# A nanobody against an N-acetyltransferase from Paracoccaceae

An aspartate lies on one strand of this site, offering a negative charge beside the greasy side chains of a leucine and an isoleucine. It belongs to the target, an N-acetyltransferase from Paracoccaceae, and the binder facing it is a nanobody of 112 residues. Every structure here is computed, and every verdict on binding comes from assessing those models, with nothing measured.

Target sequence: MGQASGIWLQTARLRLRPLSLGDEAGVLAGLNDPEIASWLATTPYPYPAAHFRDYVATAPEGETFAIHDAEGFVGLIGGGAELGFWIARKAQGRGYAVEAAVGLLHAVFEFYPGPVTSGYFVGNAPSARVLHKLGFAELGQSQKFCRPLGQDMAHVDMILPRAAFLGLHPRAPLPG

Starting nanobody: EVQLVESGGGLVQAGGSLRLSCVASGISLSNSIMAWYRQPPGNERDWVATILHSNTGSADSVKGRFTVSRDNAKNTLYLQMNSLEPEDTATYYCWDARRNIWGQGTLVTVSS

In silico complex, binder last:
């Protein structure tokens, strides 16, 4: 039965599933990749398996999703008050972050009044491009602690009102 | 127990100013994502302004006229409303984004 599958959301190429222990290998590979980890604010580096297992055991349900394509795990996305995401290096450059986030944000804006917040550490051009494609507007810079680097870094704060998102990414009508 | 209590609403002539306050208890507003919403009579709640870290954003309809700010020592969120127009008439609500908690609202009436 499909109800026990744990699929939260499906897009054209992607499935978003609540994060589970089965995602461990992909999460450890991604969060121990310095090209990914150095742009994230809150995760430890190196990222230990025990930390992942504790996170899965204690995290609130429905906040963090594993992103899967046809071949398997390709990243993480979380949303609600604040949108965050990363895509595994070998899966980057395929439009997956935008596709996953558009799907997630449509679901989030059904029950959350917004605006949703997000941002990127200065220098993270790929994340900046994704966030602008989603319709986020820049509010300004702040200093934000980057746990993997152990220091405060310049961060661009961004905001996405519900109306701005829906104007740029309208929900597609049902076929037929 | 967490509570948000708005105050400072009232009757004001078009072109006037008001400052709304939202006092928080049971939580710290430091580094919180906080917002103001308003509900015009007979309508749904509309986003007005948000404060995120040291930055703020606001709806186009109030941009340049309304300013959100925070006083961490008083654990209070503010909305400074200038150049008020009759279409600003609404009940104004303080909102904690992370906890999805609303205050009771404070009524602002702008007369022509």
């Amino acid at each position: 039965m499909g109800q026990a599958s744990g699929i939260w959301l499906q897009t054209a190429r992607l499935r978003l599933r609540p994060l589970s222990l089965g995602d461990e290998a992909g999460v450890l590979a991604g969060l121990n990749d310095p090209e990914i980890a150095s742009w994230l604010a809150t995760t430890p580096y190196p990222y230990p398996a025990a930390h992942f297992r504790d996170y899965v055991a204690t995290a609130p349900e429905g906040e963090t999703f594993a992103i899967h394509d046809a071949e398997g795990f390709v990243g993480l996305i979380g949303g609600g008050a604040e949108l965050g995401f990363w895509i595994a290096r070998k899966a980057q450059g395929r439009g997956y972050a935008v596709e996953a986030a558009v799907g997630l944000l449509h679901a989030v804006f059904e029950f959350y009044p917004g605006p949703v917040t997000s941002g990127y550490f200065v220098g993270n051009a790929p994340s900046a491009r994704v966030l602008h494609k989603l319709g986020f507007a820049e509010l300004g810079q702040s200093q934000k602690f980057c746990r993997p680097l152990g220091q405060d870094m310049a961060h661009v704060d961004m905001i996405l009102p519900r109306a701005a998102f829906l104007g740029l990414h309208p929900r597609a009508p049902l076929p037929g | 127990e967490v509570q948000l209590v708005e105050s400072g609403g009232g009757l004001v002539q078009a072109g006037g100013s008001l400052r709304l306050s939202c006092v928080a208890s049971g939580i710290s507003l430091s580094n919180s994502i906080m917002a103001w919403y308003r509900q015009p009579p007979g309508n749904e709640r509309d986003w007005v302004a948000t404060i995120l870290h040291s930055n703020t954003g606001s709806a186009d309809s109030v941009k340049g006229r309304f300013t959100v700010s925070r006083d961490n020592a008083k654990n209070t969120l503010y909305l400074q409303m200038n150049s008020l127009e009759p279409e600003d008439t609404a009940t104004y609500y303080c909102w904690d984004a992370r906890r999805n908690i609303w205050g009771q609202g404070t009524l602002v009436t702008v007369s022509s």

Numbering runs sequentially along each chain and follows no antibody scheme. The aspartate is target D157. At the start, the nanobody's CDR2 loop lies across it and the neighbouring target residues L139 to Q141 and I159. Binder I33, in CDR1, meets target T117, while binder Y37, W47, W95 and W102 gather around the target loop from Y112 to P115. Each variant is made from, and compared with, the incumbent, the best design so far.

## The three loops around T117 and L139

What does I33R do in CDR1?

Prediction: It is expected to hurt. Binder I33 rests against target T117, and with arginine the nanobody can no longer be placed reliably. A long, charged side chain may be a poor substitute for a compact hydrophobic one here. The starting design remains the incumbent.

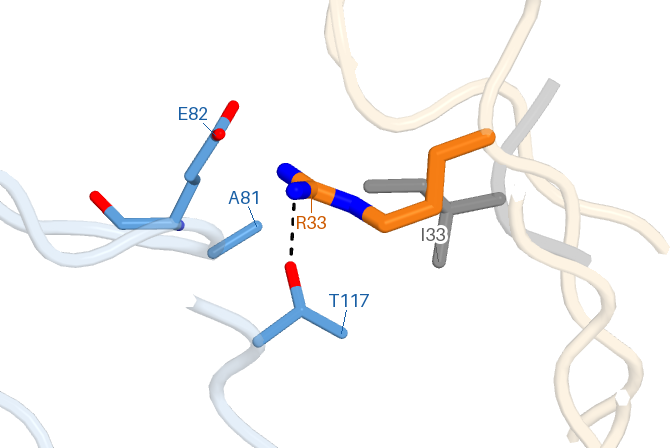
I33R near target A81, E82 and T117, with the old side chain in gray, the new one in orange and the target's residues in blue. The close-ups each come from a single predicted structure, whose polar contacts are dashed; some don't hold up in repeat predictions, and the text doesn't count them.

How does N55R+G57P+A97E fare across CDR2 and CDR3?

Prediction: The modelled interface deteriorates, and the pose becomes uncertain. Binder N55 lies against target L139 and G140, hydrogen bonding to D157 and the Q141 backbone. Binder G57 only grazes target L139, as A97 does A81 and Y112. Arginine could upset the asparagine's bonds and proline could strain the loop, but the three mutations cannot be judged separately.

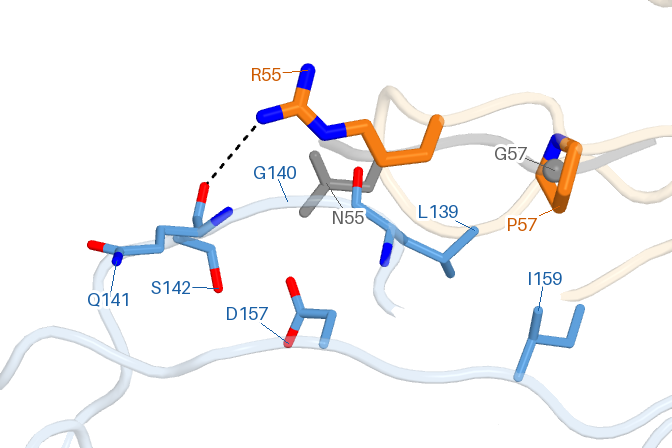
N55R and G57P beside target L139 to S142, D157 and I159.

What happens with A97Q alone?

Prediction: It is expected to enhance affinity greatly. Where alanine hardly reaches the target, glutamine settles against A81 and hydrogen bonds to both its backbone and T117. The side chain seems long enough to span the gap, with a neutral amide suited to the polar groups on the far side. Binder Y37 shifts from target P113 toward G114, giving up its P113 backbone bond, and binder I33 loses contact with T117. This variant becomes the incumbent.

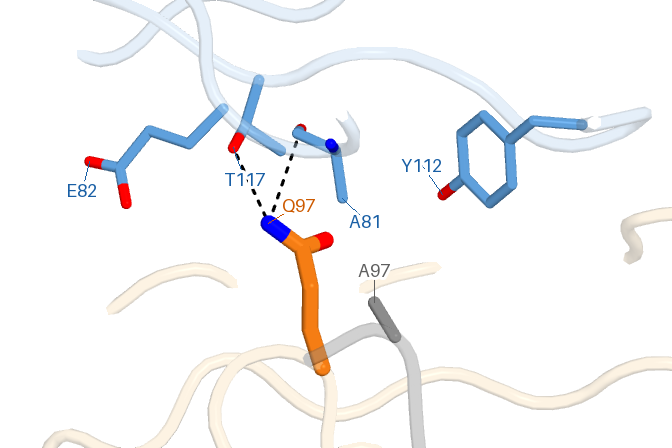
A97Q among target A81, E82, Y112 and T117.

## The strand carrying L139 and its surroundings

What follows from L52F+N55K+G57R in CDR2?

Prediction: This variant is predicted to bind far worse, with no dependable placement. In the incumbent, binder L52 nestles among target T117, L139 and D157, and binder N55 bonds to D157 and the backbone of G140 and Q141. All three replacements are larger and two add positive charge, so crowding is plausible, though no single mutation can be blamed.

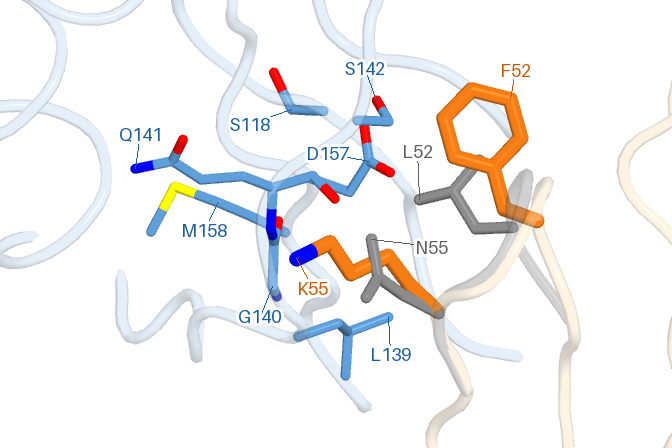
L52F and N55K, laid onto the earlier design's pose, near target L139, G140, Q141 and D157.

And G57M by itself?

Prediction: It is expected to reduce affinity sharply. Binder G57 skims target L139, which might look like room for a hydrophobic side chain, yet with methionine the model finds no convincing arrangement. The space may be too shallow for so long a residue.

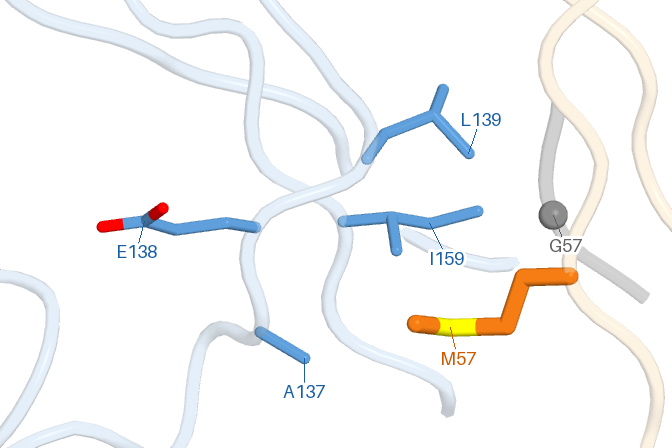
G57M beside target A137, E138, L139 and I159.

How does the interface respond to T50D+S54T+W95L?

Prediction: It deteriorates severely in the model, leaving the binding geometry unresolved. In the incumbent, binder T50 contacts target I159, W95 leans on target Y112, and S54 just brushes target Q141. Aspartate would bring a charge next to a hydrocarbon side chain, and leucine would remove a broad aromatic surface. Either could be costly, but neither is isolated.

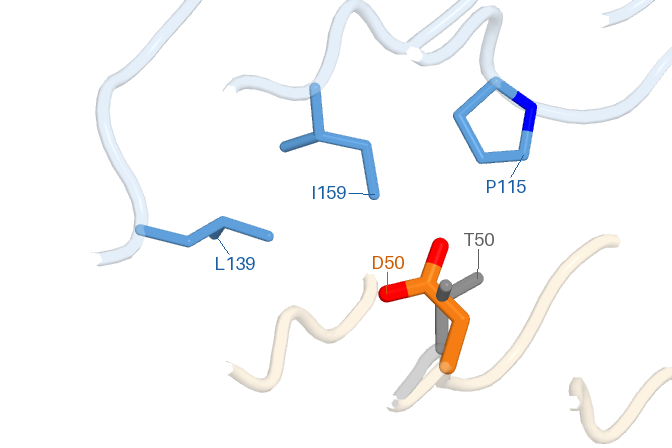
T50D, laid onto the earlier design's pose, near target P115, L139 and I159.

## The acidic residues E82 and D157

What is the effect of R98K in CDR3?

Prediction: It is expected to hurt badly. Binder R98 forms a salt bridge with target E82 in the incumbent, whereas the lysine variant has no trustworthy pose. Both residues are positive, so arginine's reach or its broad hydrogen-bonding tip may matter. The contacts alone do not explain so large a drop.

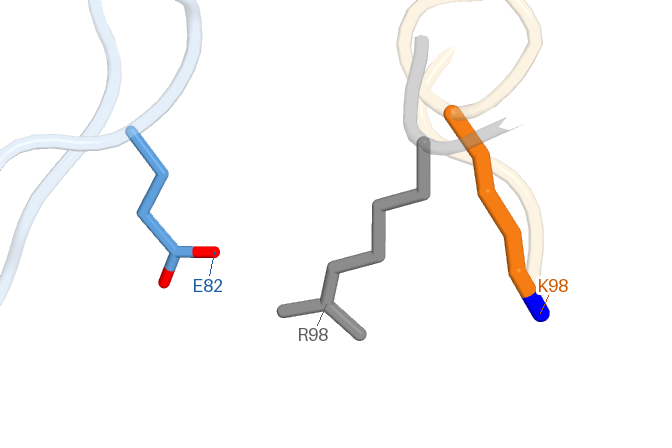
R98K opposite target E82.

What does H53R do in CDR2?

Prediction: The modelled interface improves. In the incumbent, binder H53 touches and hydrogen bonds to target S142 and D157. Arginine keeps the S142 bond, forms a salt bridge with D157 and extends along target K144. Histidine is usually uncharged, so a full positive charge facing the aspartate probably outweighs the repulsion from the nearby lysine. H53R joins A97Q in the incumbent.

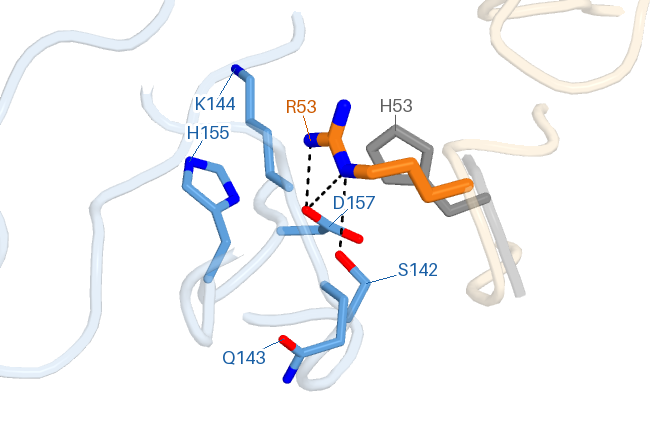
H53R among target S142, Q143, K144, H155 and D157.

## CDR2 across the strands

Where does G57A leave the design?

Prediction: Affinity is expected to stay about the same. Alanine's methyl group turns a glancing touch on target L139 into a proper contact. It fits where methionine apparently does not, but brings no clear gain, and the incumbent keeps its glycine.

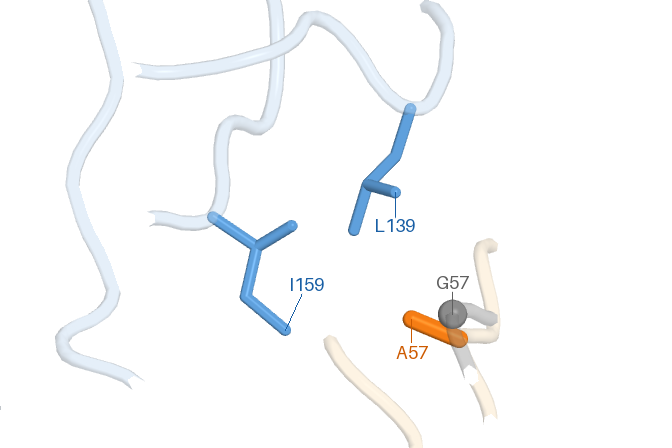
G57A next to target L139 and I159.

What comes of N55S?

Prediction: The nanobody is predicted to bind much worse, and its position on the target becomes doubtful. Binder N55 links target D157 with the backbone of G140 and Q141. Serine is also polar, but its short hydroxyl side chain probably cannot reproduce the reach and bonding pattern of an amide.

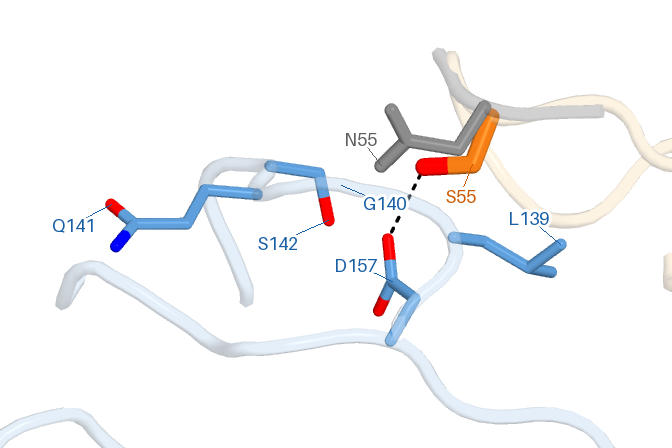
N55S with target L139 to S142 and D157.

How does L52I+S54V+G57A compare?

Prediction: The combination is expected to help. Binder I52 retains leucine's contacts with target T117 and D157. V54 sits against target S142, which serine only brushes, and A57 meets both L139 and I159. Binder I33 also regains its contact with target T117. Modest hydrophobic side chains seem to give the loop a closer fit. Since G57A alone changes little, the gain presumably needs at least one of the other mutations, but it cannot be assigned further. All three enter the incumbent.

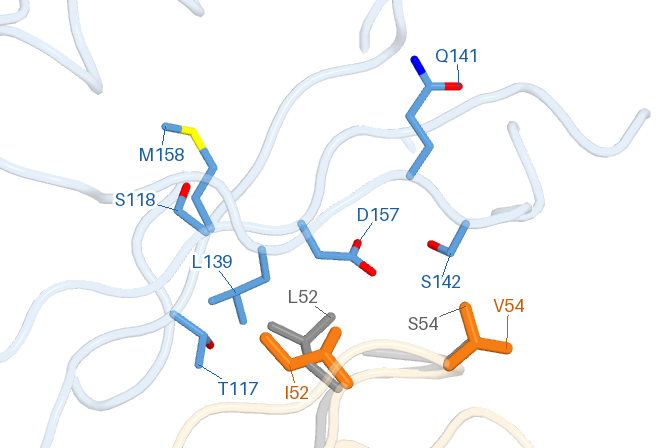
L52I and S54V near target T117, L139, Q141, S142 and D157.

What about I52P?

Prediction: It is expected to reduce affinity greatly. Binder I52 lies against target T117 and D157, and with proline no credible complex emerges. Proline shortens the side chain and restricts the backbone, which may displace the neighbouring binder residues R53 and N55 as well.

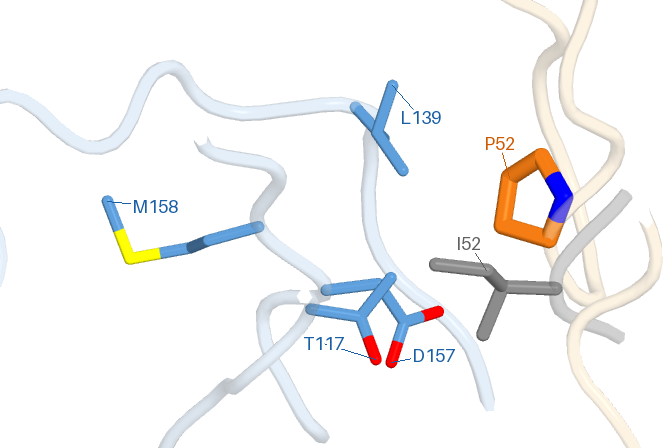
I52P facing target T117, L139, D157 and M158.

How does N55Y play out?

Prediction: The modelled interface deteriorates markedly. Tyrosine covers target L139, G140 and Q141 and keeps the Q141 backbone bond, but the bonds to G140 and D157 disappear. Binder R53, V54 and A57 lose contact with target K144, S142 and L139, respectively. Binder W47 gains contact with target G114, and I52 with L139, evidently without making up the loss. As with serine, the likely trouble is that asparagine's particular hydrogen bonds are hard to replace.

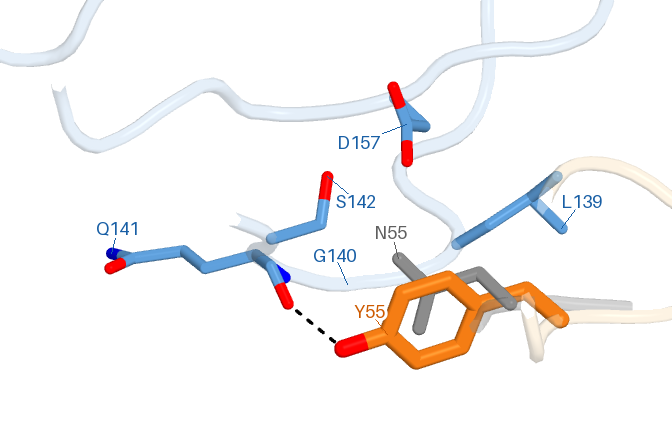
N55Y along target L139 to S142 and D157.

## CDR3 at A81 and CDR2 near D157

What does Q97V change?

Prediction: It is expected to hurt. Valine still touches target A81, but it cannot make glutamine's side-chain hydrogen bonds, and the links to the A81 backbone and T117 vanish. Binder I33 picks up a contact with target E82, while binder R98 comes close to the like charge of target K144. Hydrophobic contact alone appears insufficient at position 97.

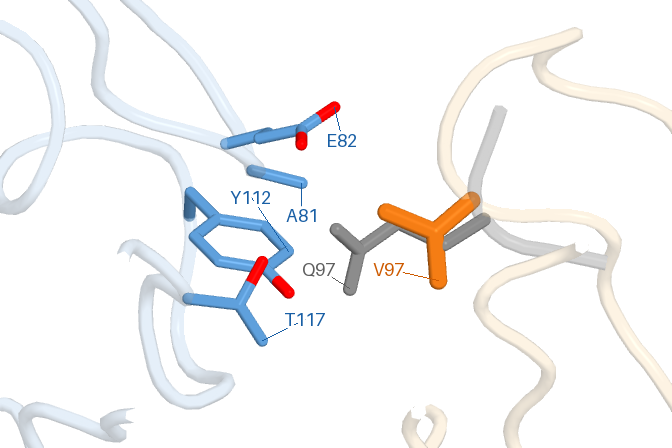
Q97V near target A81, E82, Y112 and T117.

What is the outcome of R53Q+T56F+Q97Y?

Prediction: This variant is predicted to bind worse. Binder Q53 still touches target S142 but lacks arginine's hydrogen bond there and its salt bridge with D157. F56, like the threonine it replaces, scarcely reaches target L139. Y97 contacts target A81 and T117, exchanging glutamine's bonds to them for one to the P115 backbone. Elsewhere, binder V54 leaves target S142, I33 meets target E82, and R98 approaches target K144. The lost polar contacts are a reasonable explanation, though each mutation's share is unknown.

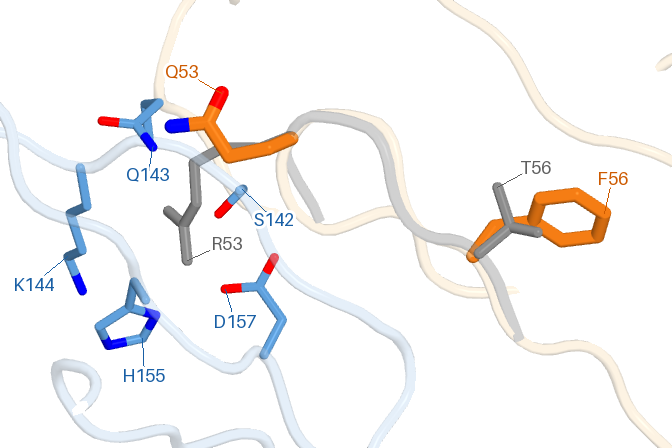
R53Q and T56F, with target S142, Q143, K144, H155 and D157.

How does I52F+N55G+T56V turn out?

Prediction: A steep loss of affinity is expected, and the model cannot settle on a pose. Glycine removes the amide that binder N55 offers to the target strands. Phenylalanine adds bulk where binder I52 meets target T117 and D157, while T56 has little contact to lose. The result agrees with the other replacements of N55 without proving that position responsible.

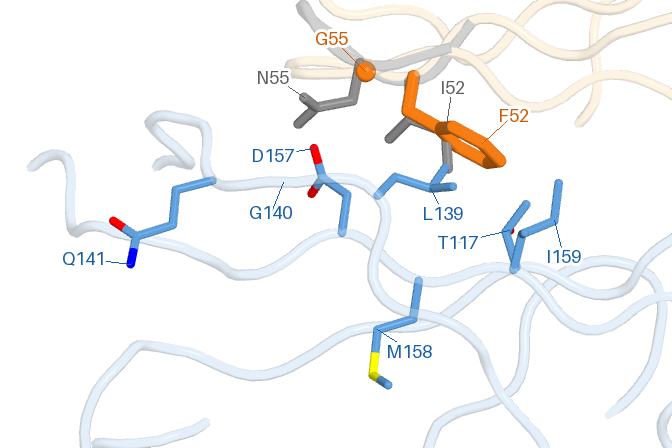
I52F and N55G, laid onto the earlier design's pose, near target T117, L139, G140, Q141 and D157.

What happens with I52M+V54L+A57K?

Prediction: The modelled interface deteriorates heavily, with no reliable docking arrangement. Each mutation lengthens a binder side chain already touching the target: I52 at T117 and D157, V54 at S142, and A57 at L139 and I159. Lysine also brings charge to that hydrophobic pair. Overfilling is a plausible cause, in line with G57M, but the effects are entangled.

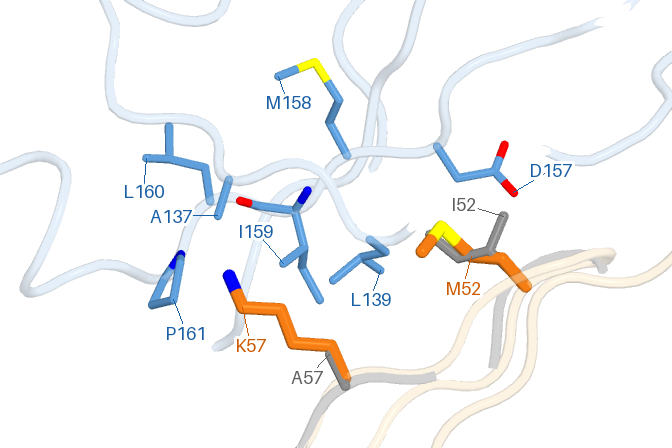
I52M and A57K, laid onto the earlier design's pose, near target L139, D157, M158 and I159.

What does Q97P do in CDR3?

Prediction: It is expected to reduce affinity. Proline makes only faint contact with target A81 and forms neither of glutamine's bonds to the A81 backbone and T117. Like alanine and valine, it has no polar group with which to bridge the gap. The incumbent stands.

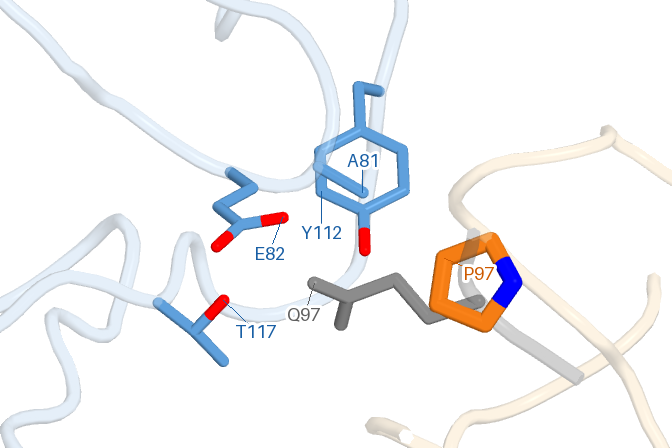
Q97P beside target A81, E82, Y112 and T117.

## The whole interface

The best design overall carries L52I+H53R+S54V+G57A+A97Q. It is predicted to bind far better than the starting nanobody, and its interface is modelled with confidence.

Final nanobody: EVQLVESGGGLVQAGGSLRLSCVASGISLSNSIMAWYRQPPGNERDWVATIIRVNTASADSVKGRFTVSRDNAKNTLYLQMNSLEPEDTATYYCWDQRRNIWGQGTLVTVSS

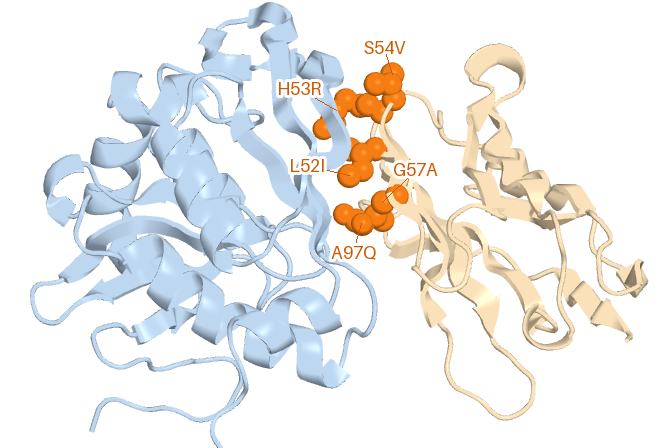
The whole final complex, with the target in pale blue, the binder in pale orange and the side chains that differ from the start as orange spheres.

The predictions favor a binder with precisely placed polar side chains. Glutamine at 97 joins the target's A81 backbone and T117. Asparagine at 55 ties D157 to the backbone of G140 and Q141, and arginine at 53 pairs with D157 while bonding to S142.

Around these, the models favor compact, mostly hydrophobic residues: isoleucine at 33 and 52 against target T117, valine at 54 against S142, threonine at 50 against I159, and alanine at 57 over L139 and I159. The evidence for I52, V54 and A57 is as a group. Binder Y37, W47 and W95 supply aromatic surface along the target's Y112 to P115 loop, with Y37 hydrogen bonding to Y112, though none is varied alone. Arginine is preferred to lysine at 98, even though its salt bridge with target E82 is not among the final contacts.

The predictions argue against replacing N55, placing long side chains at 57, putting proline at 52 or arginine at 33, and trading the amide at 97 for a nonpolar group. On this surface they favor well-matched hydrogen bonds and a close fit over added bulk.